# Designing a nanobody against a DUF7673 domain-containing protein

The target is a DUF7673 domain-containing protein from Comamonadaceae.

Target sequence: MTAPTATEKTARTLGDPIEALVHFFILATTESHSGARVAARLLLGLYNGDRFEFDLTDLRLLDASNLRRALALLEFDARAQMEVHAWLNHIYSRSDFGMRFEHMAHKWDLKGKCRRAALDKVPTVRFGGYLVEATPCA

Starting nanobody, numbered sequentially along the chain: QVQLVESGGGMVQPGGSLRLSCAASGFIFRYVPMSWVRRAPGKGPEWVSTISYDGGTTNYADSVKGRFTISRDNAKNTLYLQMNSLKPEDTALYYCAADEPEGNPDHWGQGTQVTVSS

This is the structural model for those sequences.
Amino acid sequence: MTAPTATEKTARTLGDPIEALVHFFILATTESHSGARVAARLLLGLYNGDRFEFDLTDLRLLDASNLRRALALLEFDARAQMEVHAWLNHIYSRSDFGMRFEHMAHKWDLKGKCRRAALDKVPTVRFGGYLVEATPCA
Amino acid sequence: QVQLVESGGGMVQPGGSLRLSCAASGFIFRYVPMSWVRRAPGKGPEWVSTISYDGGTTNYADSVKGRFTISRDNAKNTLYLQMNSLKPEDTALYYCAADEPEGNPDHWGQGTQVTVSS
């Protein structure tokens, strides 16, 4: 009789949903490929499902690791204690992630569902004034 | 309040080694990807390296690949940069930064000076 291995313990979990949230927000706001679009649409759907619909078949566009992240985040948010933007505020010790979600919606051309007032407060210049502080070359 | 405090810089000869540390507080370090950035005299900022939240993925600028190693200790809220085979062009003020989109300059430390003199 052998105790459960590290592999068996890994198979029981989808991974850390908070890591998944951080990862997807960075991906959605810094990249422009189809996986980044899926991440953005997923996060916006969790942020406000009434305003932002999510097409479940878009999950087919994610690679294996990001699919596991998406599943972890969905499982977590189904029992969420806080909104996704509130978690990000907590993790980064900020208060503006609601506005950053609205800017993400704008970036992906979903501005018809955006709150206009939120667009006035967050800089849209990503690399000109910010290149060195948060520019990972993925 | 977010604080990042870099240390471990100094003067070394070409070919030498240094290990930089960055002590982080005021945010949930273990969930946040981290980066090293450097600013050489008279030049703009240059990205050096980035590490994922758990240390599983690392990326390096071409100019330092193979010589520098980024790491983190989430239990100690500390980021590291091991710099080997140092060259005069590595002379710069080195900063750690929390990797977030659309940045916030308040998440910079004061930096630690590395001087590689021939």

All structures and changes in binding described here are computed predictions, not measurements.

## CDR2 and CDR1

Round 1 makes the edit N59Q in CDR2, and predicted binding is essentially unchanged. Neither amide side chain keeps a steady contact with the target, which probably leaves the extra methylene little to do. The pose shifts and brings framework residues Val37 and Trp47 against target Phe127, without apparent benefit. The starting design remains the current lead.

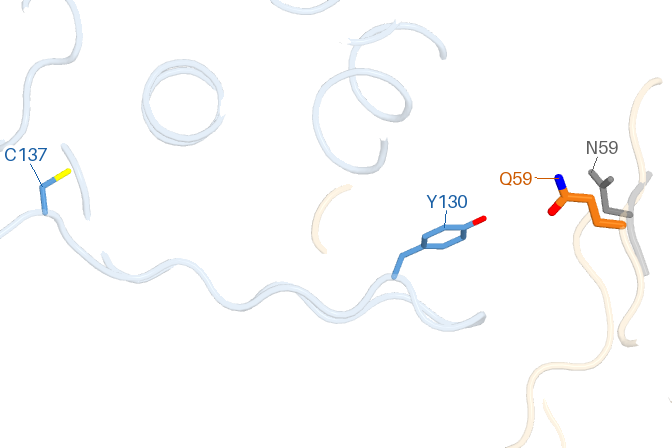
N59Q near target Tyr130 and Cys137, with the old side chain in gray, the new one in orange and target residues in blue. In every panel, a dashed line is a polar contact in that particular model; the text goes by what most predictions agree on, which may be fewer bonds.

Round 2 tries Y31K in CDR1, which is expected to reduce affinity sharply. Binder Tyr31 hydrogen-bonds to target Asp16 and rests against target Ile18 and Ile91. Lysine could in principle pair with the aspartate, but it has no ring to cover the isoleucines. The variant cannot be placed reliably on the target, so this explanation is tentative. Tyrosine stays.

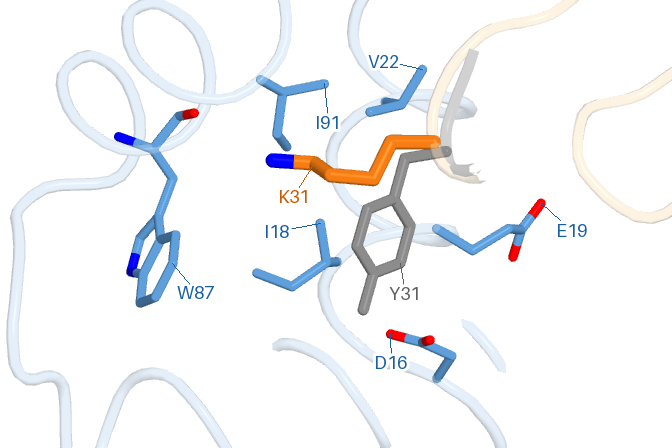
Y31K laid onto the earlier pose, among target Asp16, Ile18, Glu19, Val22, Trp87 and Ile91.

With P33H, the CDR1 edit of round 3, predicted binding is much stronger. Histidine touches target Ile26, just as proline does, but the pose changes: binder Tyr53 gains a hydrogen bond to target Glu19, while the backbone of binder Asp99 loses one to target Tyr92. The benefit may therefore come from how the loops settle once proline's backbone restraint is lifted. This variant becomes the current lead.

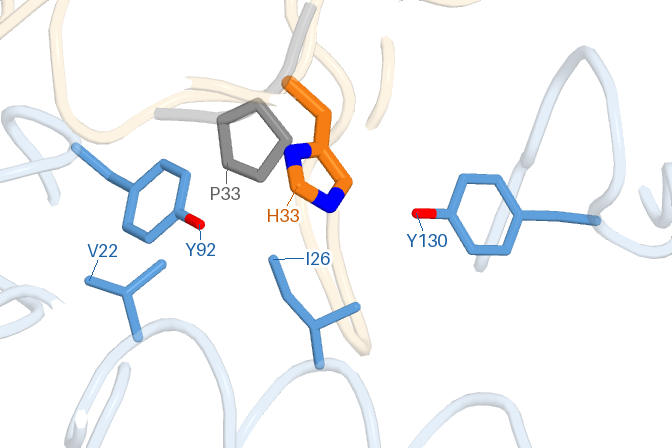
P33H with target Val22, Ile26, Tyr92 and Tyr130.

Round 4 introduces I28A in CDR1, and predicted binding is far weaker. Alanine still touches target Ile91 and keeps the hydrogen bond between their backbones. In the shifted pose, however, binder Phe27 and Pro101 leave target Tyr92, and binder Tyr31 leaves Ile91. A new salt bridge from binder Arg30 to target Asp16 does not compensate. The larger isoleucine, which seems to help seat its neighbors, is retained.

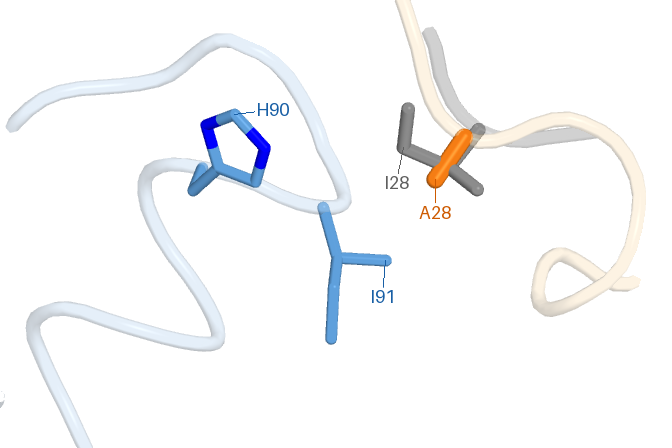
I28A beside target His90 and Ile91.

In round 5, G26T at the start of CDR1 is expected to reduce affinity greatly. The glycine backbone hydrogen-bonds to target Ser93, whereas threonine makes no lasting contact, and binder Tyr31 again slips off target Ile91. Glycine may allow a backbone shape or a close approach that a branched residue cannot manage. The edit is dropped.

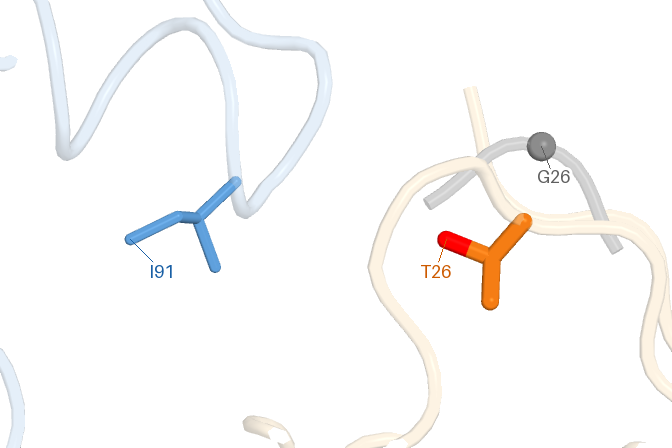
G26T with target Ile91.

## The base of CDR3

Round 6 tests D106V in CDR3, which is expected to enhance affinity. Aspartate forms a salt bridge with target Arg94, while valine lies against the same residue. As the pose adjusts, binder Tyr31 reaches target Val22, binder Tyr53 reaches target Ile26, and binder His107 hydrogen-bonds to the backbone of target Tyr92.

There are costs: binder Phe27 and Glu100 lose contact with Tyr92, and Glu100 gives up its own salt bridge to Arg94. Exposed salt bridges compete with water and often contribute little, so the added nonpolar contact and hydrogen bond plausibly outweigh them. The current lead is now P33H+D106V.

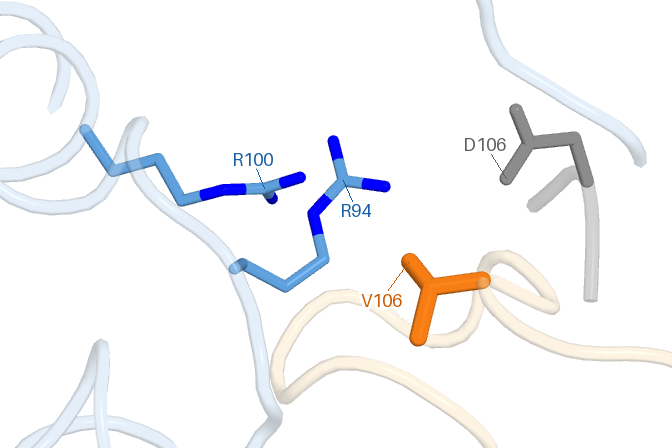
D106V near target Arg94 and Arg100, with the old binder laid onto the new pose.

## The loops facing the helix around target Val22

Round 7 returns to CDR1 with Y31D, and predicted binding is much weaker. By now binder Tyr31 spans target Asp16, Ile18, Glu19, Val22 and Ile91. Aspartate would cover less of this patch and bring a negative charge near two acidic residues, though no dependable pose emerges to confirm it. The poor showing of both lysine and aspartate suggests that the ring matters, and tyrosine is kept.

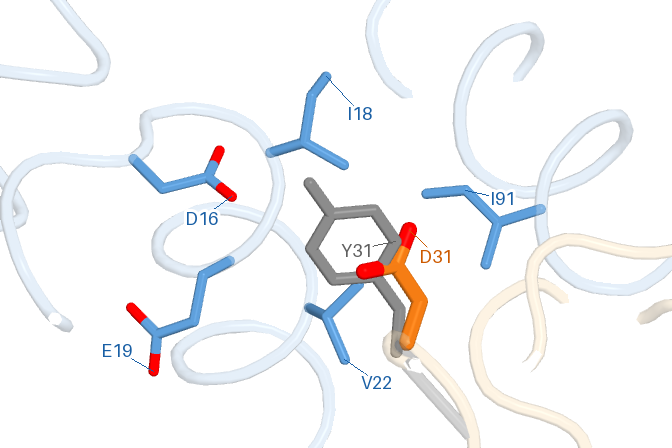
Y31D laid onto the earlier pose, with target Asp16, Ile18, Glu19, Val22 and Ile91.

Y53F, made in CDR2 in round 8, is expected to reduce affinity. Phenylalanine still lies against target Glu19 and Val22, but without the hydroxyl it cannot hydrogen-bond to Glu19, and it also loses target Ile26. That bond may help hold the ring along the helix. The current lead stands.

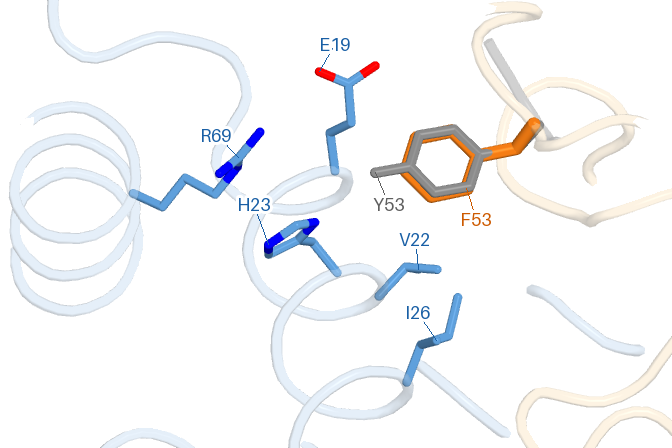
Y53F with target Glu19, Val22, His23, Ile26 and Arg69.

Round 9 places P101Q in CDR3, and predicted binding weakens substantially. Proline nestles among target Phe25, Ile26, Tyr92 and Phe97. Glutamine leaves this hydrophobic cluster for target Thr29 and Thr30, hydrogen-bonding to the former, and binder Tyr31 and Tyr53 both lose target Val22. The new bond and some contacts gained elsewhere appear to be a poor exchange for proline's fit, so proline stays.

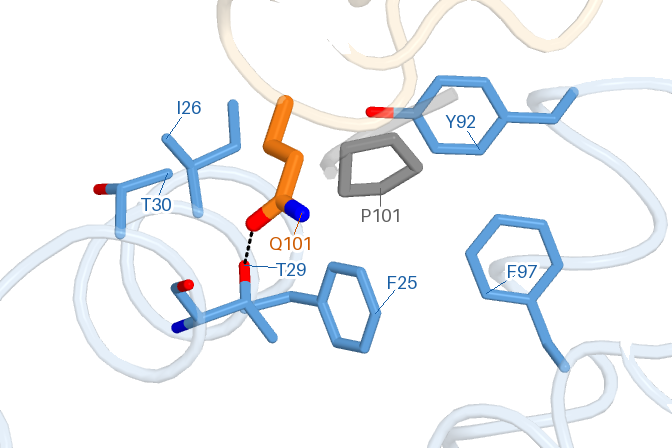
P101Q among target Phe25, Ile26, Thr29, Thr30, Tyr92 and Phe97.

For Y53N, the CDR2 edit of round 10, predicted binding is far weaker. Asparagine only grazes target Val22, losing tyrosine's hold on target Glu19 and Ile26, and binder Tyr31 also parts from Val22. The penalty exceeds that for phenylalanine, which suggests that the ring contributes in addition to the hydroxyl. The edit is discarded.

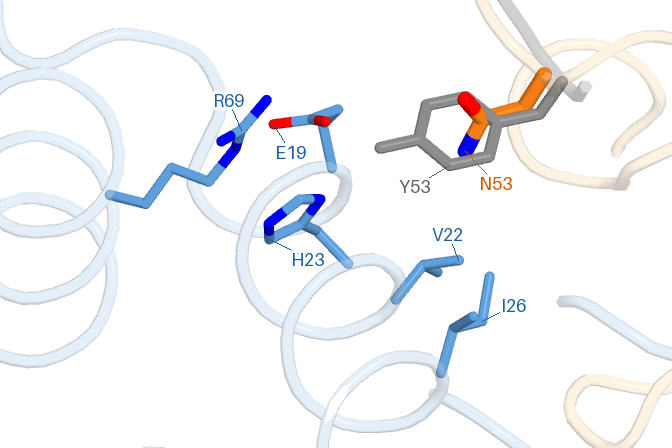
Y53N with target Glu19, Val22, His23, Ile26 and Arg69.

## The middle of CDR3 and neighboring CDR1

Round 11 makes E102Y in CDR3, which is expected to reduce affinity. Both residues touch target Thr29, but tyrosine trades glutamate's salt bridge with target Arg100 for contact and a hydrogen bond with target His103. Here the charge pair seems worth more than its replacement, so each salt bridge needs judging in its own setting. Glutamate remains.

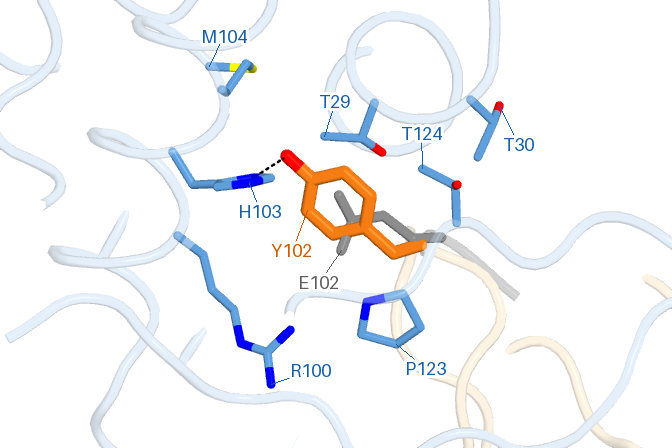
E102Y near target Thr29, Thr30, Arg100, His103 and Met104.

In round 12, the CDR3 edit G103V gives weaker predicted binding. Neither residue steadily touches the target, so the effect is probably indirect, with valine restricting the loop's shape. The pose moves, bringing binder Phe27 and Val106 onto target Tyr92 but drawing binder Tyr31 and Tyr53 away from target Val22. Glycine is kept.

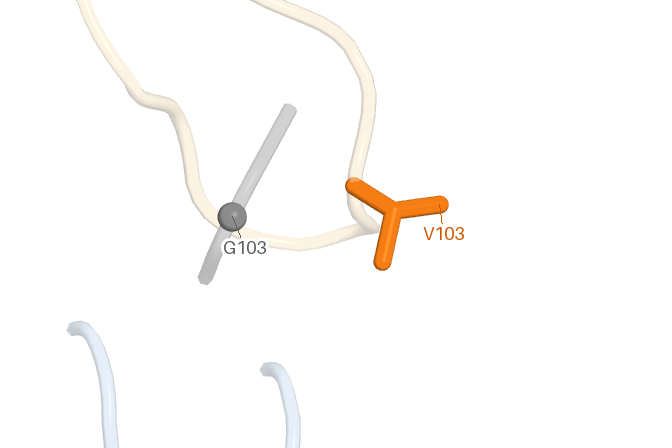
G103V with the old binder laid onto the new pose and no target residue close enough to draw.

Round 13 tries V32W in CDR1, and predicted binding is weaker. Tryptophan keeps valine's contact with target Tyr92, but its bulk apparently displaces the loop. Binder Ile28 loses both its backbone hydrogen bond and its packing with target Ile91, and binder Tyr31 no longer rests against target Asp16. New contacts, including some with target Phe127, do not make up the difference, and valine stays.

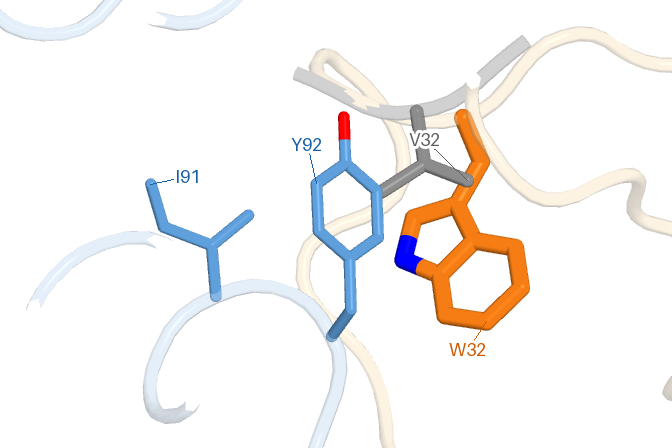
V32W beside target Ile91 and Tyr92.

N104E, the CDR3 edit of round 14, is expected to reduce affinity considerably. Asparagine only brushes target Leu131, while glutamate meets target Val125 in a shifted pose where binder Glu100 regains target Tyr92 and Arg94. These contacts do not explain so large a loss. The current lead is unchanged.

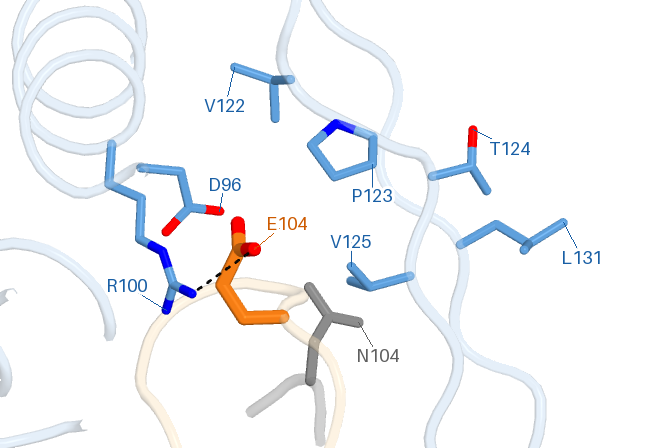
N104E near target Asp96, Arg100, Val125 and Leu131.

Round 15 tests P101N in CDR3, and predicted binding weakens. Asparagine keeps target Ile26 and hydrogen-bonds to target Thr29, but it gives up the target's aromatic Phe25, Tyr92 and Phe97. As with glutamine, binder Tyr31 and Tyr53 lose target Val22. A polar amide seems ill suited to the cluster, and the edit is set aside.

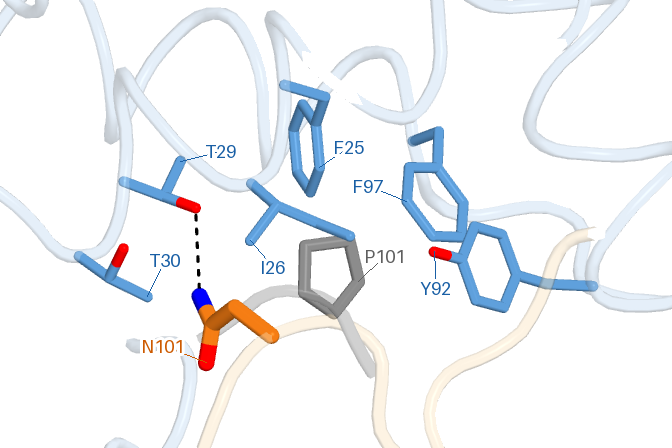
P101N among target Phe25, Ile26, Thr29, Thr30, Tyr92 and Phe97.

At the same position, P101V in round 16 is expected to reduce affinity. Valine touches target Ile26 and Thr30 but also misses the aromatic residues, and binder Glu102 loses target Thr29. Being small and nonpolar is apparently not enough: proline's ring probably sets the turn that carries it into the cluster. Proline is retained.

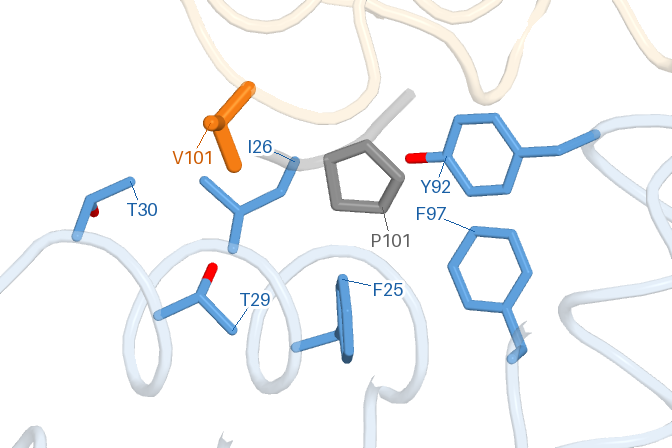
P101V among target Phe25, Ile26, Thr29, Thr30, Tyr92 and Phe97.

Round 17 makes E100D in CDR3, and predicted binding is stronger. Aspartate preserves the salt bridge to target Arg100 and now also lies against that residue, while binder His107 gains contact with target Ser93. The shorter side chain may allow a closer fit with the same charge. The edit joins the current lead.

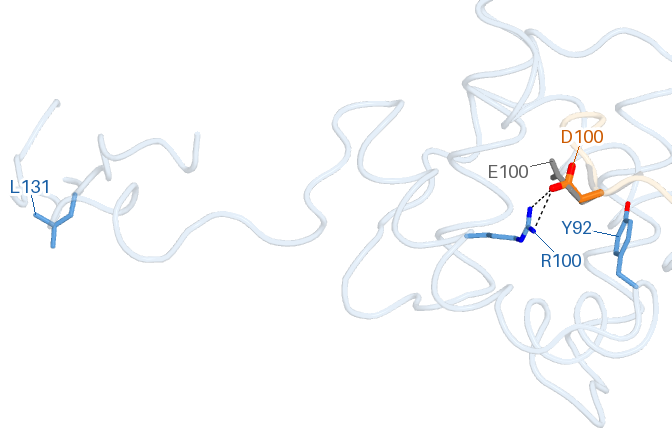
E100D with target Tyr92, Arg100 and Leu131.

## The whole interface

The best design of the series is P33H+D106V+E100D, with much stronger predicted binding than the start and a confidently modelled interface.

Final sequence: QVQLVESGGGMVQPGGSLRLSCAASGFIFRYVHMSWVRRAPGKGPEWVSTISYDGGTTNYADSVKGRFTISRDNAKNTLYLQMNSLKPEDTALYYCAADDPEGNPVHWGQGTQVTVSS

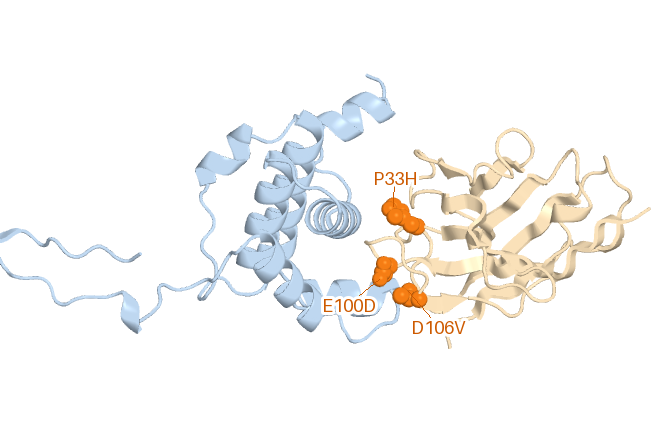
The final complex, with the target in pale blue, the binder in pale orange and the side chains changed by P33H+D106V+E100D as orange spheres.

The predictions favor a binder that covers the target's nonpolar helical surface and forms hydrogen bonds at its edges. Tyrosines at binder positions 31 and 53 do both, sharing target Val22 while bonding to target Asp16 and Glu19, respectively. Binder Pro101 fits the cluster of target Phe25, Ile26, Tyr92 and Phe97, and histidine is preferred to proline at binder position 33.

Along target Ile91 to Arg94, the favored binder has Gly26 and Ile28 making backbone hydrogen bonds, compact valines at 32 and 106, and His107 bonding to the target backbone. Near target Arg100 it carries acidic residues, a short Asp100 together with Glu102.

The predictions argue against charges at binder position 31, loss of the ring or hydroxyl at 53, replacement of Pro101, trimming of Ile28, added bulk at 26, 32 or 103, and glutamate at 104. New contacts elsewhere tend not to repay an edit that pulls the two tyrosines off their helix.